# Tuning a nanobody against F(420)H(2) dehydrogenase subunit O

How does a binder grip a surface where greasy side chains sit among charged ones? That is the problem posed by this site on F(420)H(2) dehydrogenase subunit O from Methanosarcina mazei. Its strands, loops and helices mix aromatic and aliphatic groups with acids and bases, and covering any polar group means displacing the water around it.

Target sequence: MTDCDLCGKGIPTVIPVRTYPPLLRFAYPEGVWKGLCETCLDSAQKTYLEVNRNHTSCRRGKCSLCGSKTGVFSVELQIPDFSKGIVRKDVDVCYRCLKLVDEAYIRYKREQIEQDHEQGRIHGHEHVHPH

Starting nanobody: QVQLVESGGGLVQAGGSLRLSCAASGRISFFSVVGWYRQAPGKQRELVAAIFGGDKKSYGDFVKGRFTISRGNAKNTVYLQMNSLSVEDTAVYYCAAASPYGWLINPYDEGTYDYWGQGTQVTVSS

Computed backbone of the complex, before any changes:
């Protein structure tokens, strides 16, 4: 089990996102790895798209991913709860980390389609040969 | 080219301790996860310990607090400290690391790891 770096939930598998904490740039010039669950990845990516479409203004805060004290946006997390179903929690994420999440989201969704294609080839035989 | 080289294996008496080292051709922080696997004769390879992002550690159930994974500051090295060794710990121990370009990390899944060392033998005598 490893923990999602946004919601803190223990899960067996995470989507890796490389972040660049400013205070660690000399110690970790290659960045610092964070892991997200699919639900938090989706929430942060959705926020990235909304910020870009609506030209949402940031506010000063601390990024939950890289720790930078900079302009941040509120990301609404959807956290499963055994007694309440879904608990909503807001976390702050800076624009750079939202963009890095979007890049990881695109990679994750592309690979997920590849895996579904391979399984569909086994189960359904309903794919078109790519060229 | 990515290379992982294990060292520190050998013969040790039961109850003893041994420290394995894994030297990478680059910085350990380049990899999303680095870990140790072992394989005894006739058995499947199994996770011993892994470290994700420098601070999140995973251990195989058989470890039971006897082993500790760590990495050195700004080094190309990961260590496995093994204490209270028993005959059941006799195996070849492999260092493994995940590509920075991977899409999923599960420390317990061999498929997570793209790079593997050649292994170092650990033999525990009774």
């Amino acid at each position: 089990m490893t923990d999602c770096d946004l919601c803190g939930k223990g899960i067996p598998t995470v989507i890796p996102v490389r972040t660049y904490p400013p205070l660690l740039r000399f110690a970790y010039p290659e960045g610092v790895w964070k892991g997200l669950c699919e639900t938090c990845l989706d929430s942060a990516q959705k926020t990235y798209l909304e910020v870009n479409r609506n030209h949402t203004s940031c506010r000063r805060g601390k990024c939950s991913l890289c720790g930078s004290k900079t302009g941040v946006f509120s990301v609404e997390l959807q956290i499963p709860d055994f007694s309440k179903g879904i608990v909503r929690k807001d976390v702050d994420v800076c624009y750079r980390c939202l963009k890095l999440v979007d890049e990881a989201y695109i990679r994750y969704k592309r690979e997920q389609i590849e895996q579904d294609h391979e399984q569909g080839r086994i189960h359904g035989h309903e794919h078109v040969h790519p060229h | 080219q990515v290379q992982l080289v294990e060292s520190g294996g050998g013969l040790v008496q039961a109850g003893g301790s041994l420290r394995l080292s894994c030297a990478a051709s680059g910085r350990i922080s380049f990899f999303s996860v680095v870990g140790w696997y072992r394989q005894a004769p006739g058995k499947q390879r199994e996770l011993v310990a892994a470290i994700f992002g420098g601070d999140k550690k995973s251990y195989g159930d058989f470890v039971k607090g006897r082993f500790t994974i760590s990495r050195g500051n700004a080094k190309n090295t990961v260590y496995l400290q093994m204490n209270s060794l028993s005959v059941e710990d006799t195996a070849v121990y492999y260092c493994a690391a995940a590509s920075p370009y991977g899409w999923l990390i599960n420390p317990y899944d061999e498929g997570t790891y793209d790079y593997w060392g050649q292994g170092t033998q650990v033999t525990v005598s009774s």

Nothing here is measured: the structures are predictions, and each outcome comes from comparing one computed interface with another. Residues are numbered sequentially along each chain, without an antibody numbering scheme. Every mutant is made from, and judged against, the current lead, which at first is the starting nanobody.

## K56R

What happens when one positive side chain replaces another in CDR2? Computed binding goes down sharply. Binder K56 forms a salt bridge with target D5 and a hydrogen bond to the backbone of target D3. Arginine could in principle do both, but the mutant cannot be placed reliably, so no contacts explain the drop.

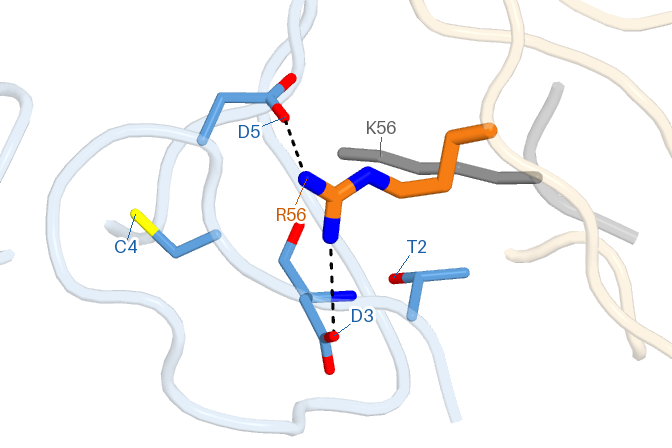
K56R beside target T2, D3 and D5, with the old side chain in gray, the new one in orange and target residues in blue. These views use one predicted model apiece and draw its polar contacts as dashes; a bond that most other predictions lack is treated as absent in the text.

## W103F

How does a smaller aromatic ring fare in CDR3? The modelled interface holds about level, and the lead stays. Binder W103 lies against the target helix at Y108, E111, Q112 and Q115. Phenylalanine covers target R107, Y108 and E111, while binder S58 and K75 gain hydrogen bonds to the target backbone. The larger ring appears replaceable.

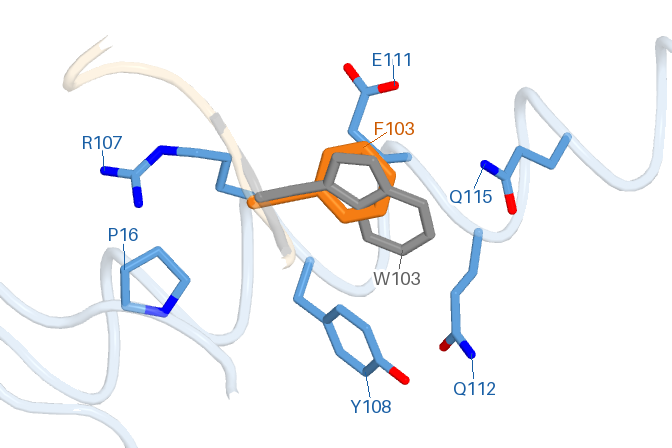
W103F with target R107, Y108, E111, Q112 and Q115.

## I105S

What if a CDR3 isoleucine becomes small and polar? The modelled interface deteriorates badly. Binder I105 makes a backbone-to-backbone hydrogen bond with target V14 and nestles against V14 and P16. With serine, no convincing arrangement emerges. Serine has the same backbone groups, so the missing hydrophobic bulk is the likely cause.

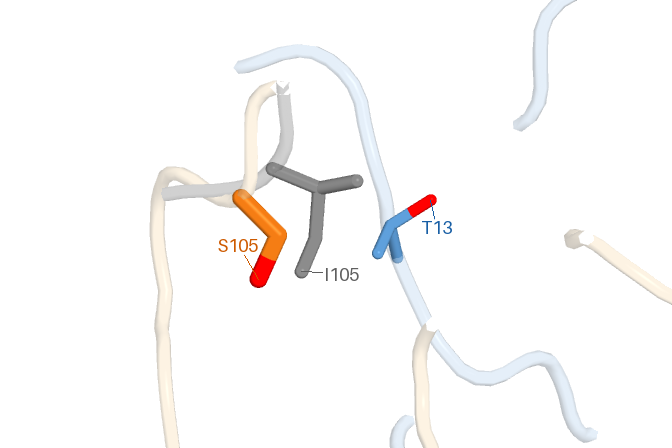
I105S near target T13, with the old binder laid onto the new pose.

## P100T

Can threonine stand in for this CDR3 proline? Computed binding falls a long way. Binder P100 rests against target W33, whereas the mutant's position on the target is uncertain. Proline may serve both as a nonpolar partner for the indole ring and as a restraint on the loop.

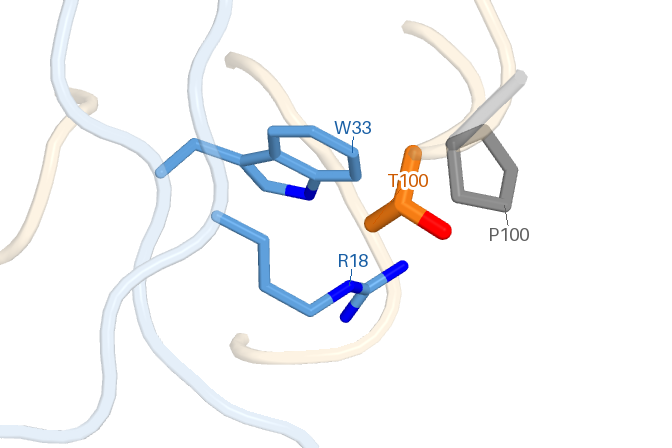
P100T beside target R18 and W33.

## S32P+K56R

What does a CDR1 proline do together with arginine in CDR2? The modelled interface improves, and this mutant becomes the current lead. Binder P32 touches target W33 as serine does, and R56 repeats lysine's bonds to target D3 and D5. Since K56R alone fares so poorly, S32P makes the difference in the arginine background, perhaps by stiffening CDR1. Whether arginine adds anything remains open.

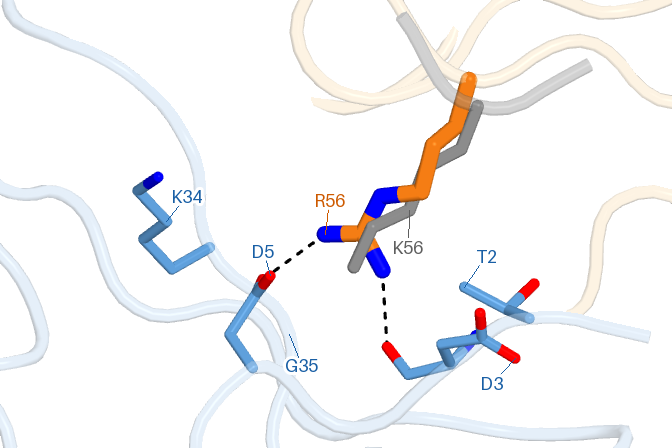
The K56R half of the pair, with target T2, D3, D5, K34 and G35.

## P32S+Y101D

And if serine returns to CDR1 while CDR3 gains an acid? Computed binding drops steeply. In the lead, binder P32 meets target W33 and binder Y101 only grazes target R107; the mutant has no dependable docking geometry. Reverting P32 recreates the unfavorable pairing of S32 with R56, which could account for the loss without any help from Y101D.

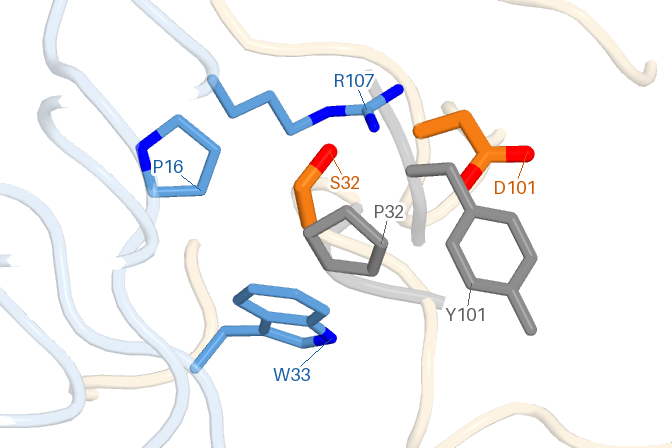
P32S+Y101D with target P16, W33 and R107.

## Y108V

Does it matter if the binder's own Y108, in CDR3, shrinks to valine? Computed binding hardly moves, so tyrosine stays. Its ring only brushes target M1, and valine makes no consistent contact. Binder N106 also loses touch with target P12. Both contacts look peripheral.

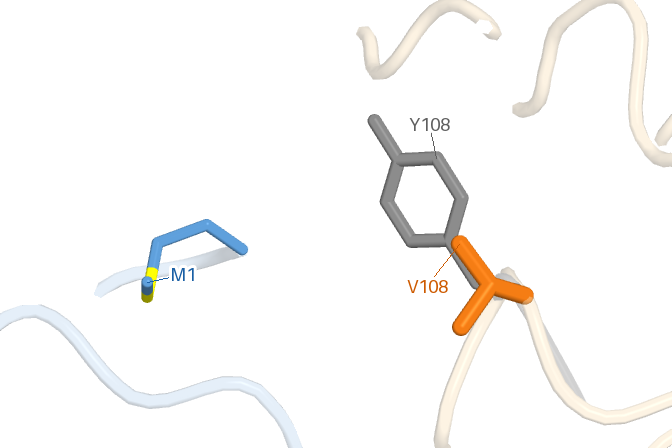
The binder's Y108V next to target M1.

## F30D

What comes of trading a CDR1 ring for a negative charge? The modelled interface is much the same, and the lead is unchanged. Binder position 30 keeps its backbone hydrogen bond to target W33. Aspartate adds a salt bridge with target R18 but also sits against the negatively charged target E30, so attraction and repulsion may cancel.

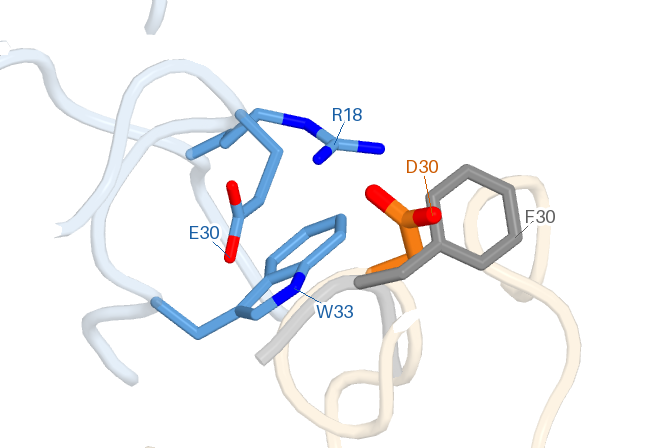
F30D among target R18, E30 and W33.

## L104S

How does CDR3 respond to serine in place of leucine? The modelled interface deteriorates severely. Binder L104 fits among target T13, I15 and Y108, spanning the strand and the helix. Serine merely skims target T13, V14, P16 and Y108, and neighboring binder W103 loses target Q112. It is probably too short and polar to fill this largely hydrophobic spot.

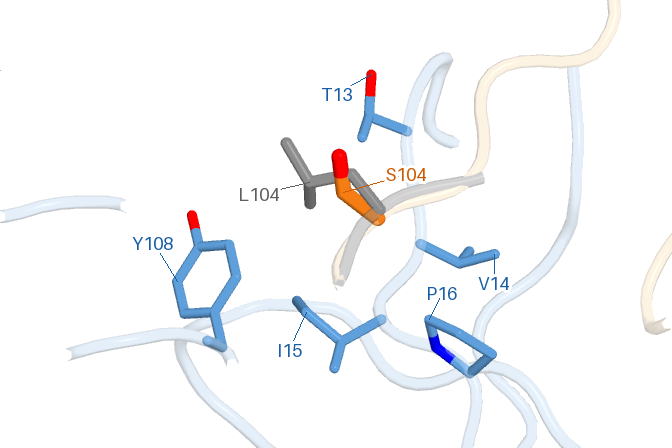
L104S with target T13, V14, I15, P16 and Y108.

## P32I+I105H

What about isoleucine in CDR1 combined with histidine in CDR3? Computed binding goes far down, and no trustworthy complex is predicted. The pair removes both the proline facing target W33 and the isoleucine beside target V14 and P16. A looser CDR1 or a polar ring on a nonpolar patch could be responsible, but the two cannot be separated here.

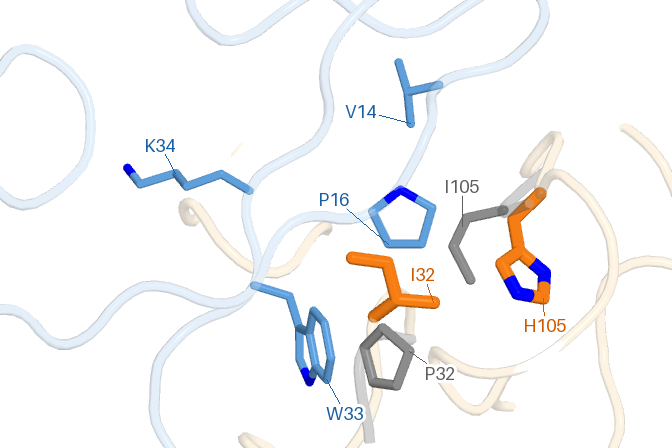
P32I+I105H with target V14, P16, W33 and K34.

## R56L+I105V

Where do leucine in CDR2 and valine in CDR3 leave the design? Computed binding stays roughly where it is, and neither mutation is kept. Binder L56 gives up the bonds to target D3 and D5 and leans on target T2. V105 preserves the backbone bond to target V14 and the contact with P16. Binder Y101 and W103 gain contacts with target R107, which may help offset the lost salt bridge.

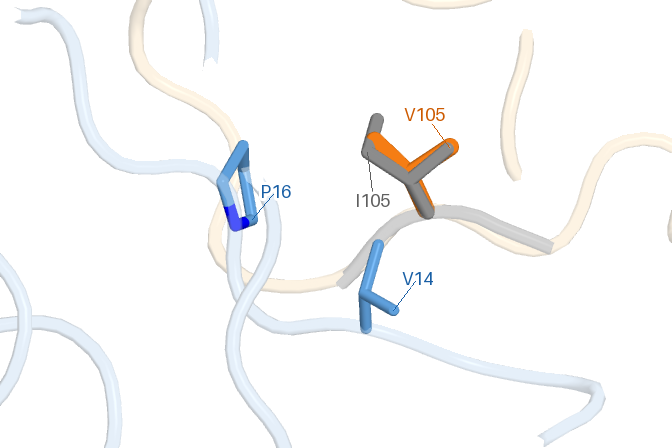
The I105V half of the pair, beside target V14 and P16.

## S29Y

What does a bulky ring do in place of this CDR1 serine? The modelled interface changes little, so serine remains. Binder Y29 loses the hydrogen bond to target E30 but still contacts target Y28 and E30 and keeps the backbone bond to W33. The position seems tolerant of size.

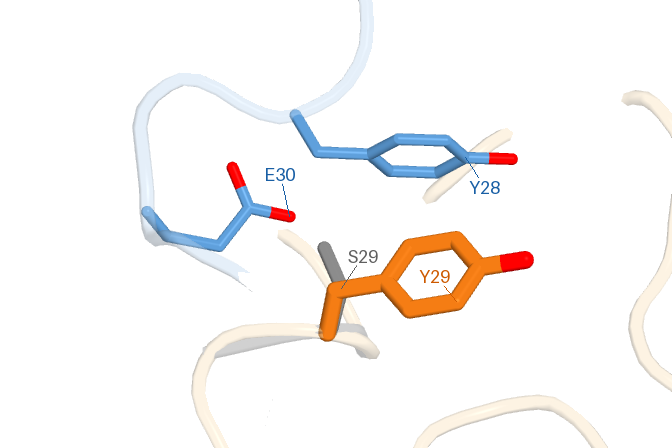
S29Y alongside target Y28 and E30.

## R27Y

How does tyrosine compare with arginine in CDR1? The two are about even in computed binding, and the lead stands. Binder Y27 still lies along target P29 and E30, without arginine's salt bridge to E30 or hydrogen bond to the target A27 backbone. Target E30 also loses binder S29 and gains binder F30. These polar bonds may contribute little overall, perhaps because water competes for them.

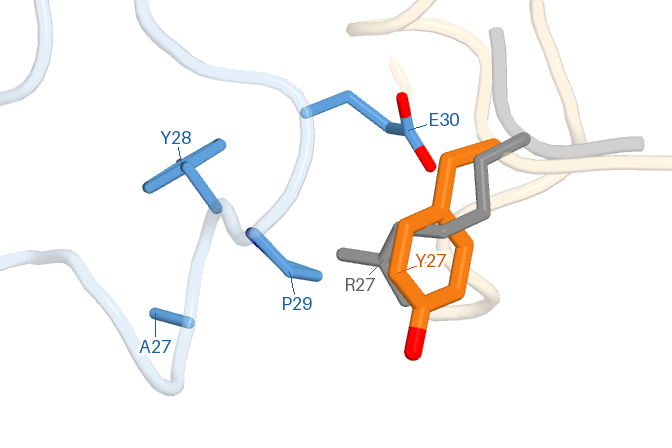
R27Y with target A27, Y28, P29 and E30.

## W103Y

What if the CDR3 tryptophan becomes tyrosine? The modelled interface is essentially unchanged, and tryptophan is retained. Binder Y103 keeps target Y108 and E111 while letting go of Q112 and Q115. As with phenylalanine, a single ring against this helix appears sufficient.

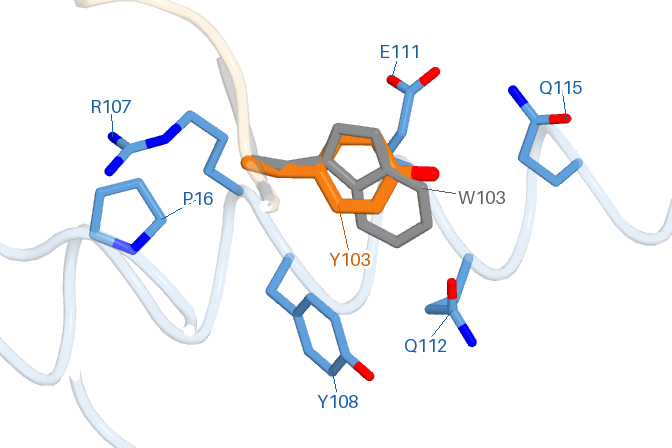
W103Y with target R107, Y108, E111, Q112 and Q115.

## G102S

What follows from giving a CDR3 glycine a small side chain? Computed binding goes up, making this the current lead. The backbone hydrogen bond from binder G102 to target R107 gives way to glancing contacts with target P16 and R107. Binder W103 gains target R107, while binder N106 loses target P12. These exchanges do not clearly explain the gain; serine may make the loop less flexible.

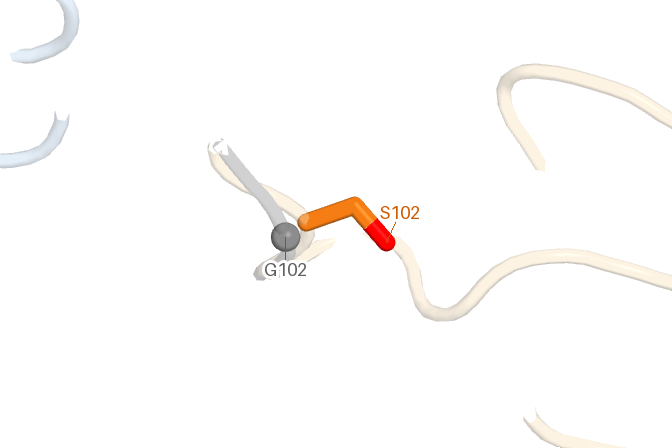
G102S, with no target residue close enough to be drawn.

## W103Q

Can glutamine take over from the CDR3 tryptophan? The modelled interface deteriorates. Binder Q103 reaches target R107, Y108 and E111 but loses Q112 and Q115. Phenylalanine and tyrosine shed those same contacts in earlier leads at no evident cost, so the likelier problem is swapping a broad aromatic face for a flexible, polar side chain.

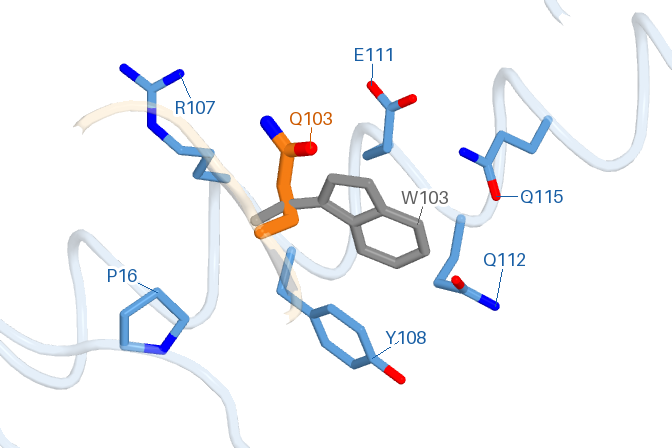
W103Q with target R107, Y108, E111, Q112 and Q115.

## G54I

What happens when a CDR2 glycine becomes a branched hydrophobic residue? The modelled interface improves, and the mutant takes the lead. Binder G54 has no lasting contact with the target, whereas isoleucine settles against target Y28 and V32. Burying this additional nonpolar surface plausibly supplies the gain.

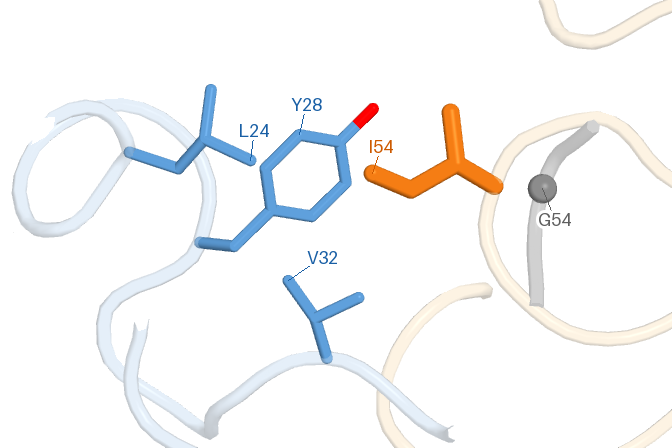
G54I beside target L24, Y28 and V32.

## S32P+G54I+K56R+G102S

This combination is the best of the series. Its computed binding is far above that of the starting nanobody, and its interface is predicted with confidence.

Final sequence: QVQLVESGGGLVQAGGSLRLSCAASGRISFFPVVGWYRQAPGKQRELVAAIFGIDRKSYGDFVKGRFTISRGNAKNTVYLQMNSLSVEDTAVYYCAAASPYSWLINPYDEGTYDYWGQGTQVTVSS

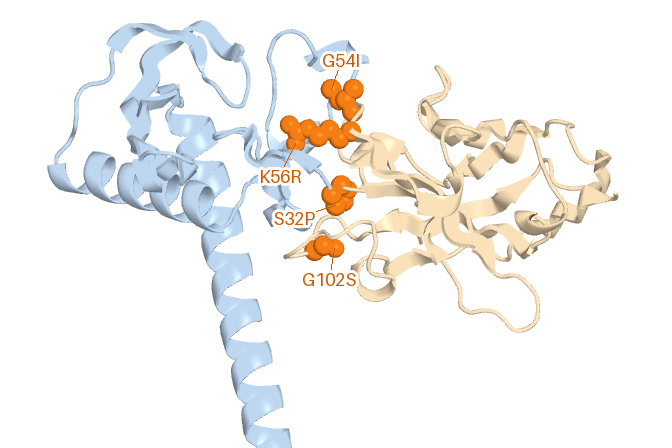
The whole final complex, with the target in pale blue, the binder in pale orange and side chains that differ from the start as orange spheres.

## What this target wants from a binder

The predictions favor nonpolar coverage of the target's strands and the nearby helix. In CDR3, that means an aromatic ring at binder position 103 against target Y108 and E111, leucine at 104 among target T13, I15 and Y108, and isoleucine or valine at 105, with its backbone bonded to target V14. Serine is preferred to glycine at 102.

Around target W33, the models favor prolines at binder positions 32 and 100. Binder F52 also contacts this region, though no mutant tests it, and isoleucine at 54 extends the coverage to target Y28 and V32.

Charge pairing looks more negotiable. Mutants lacking the salt bridge at binder 27 or 56 hold their computed binding, and adding one at 30, beside a like charge, brings no gain. What the predictions argue against is serine at 104 or 105, glutamine at 103, threonine at 100, and arginine at 56 without proline at 32.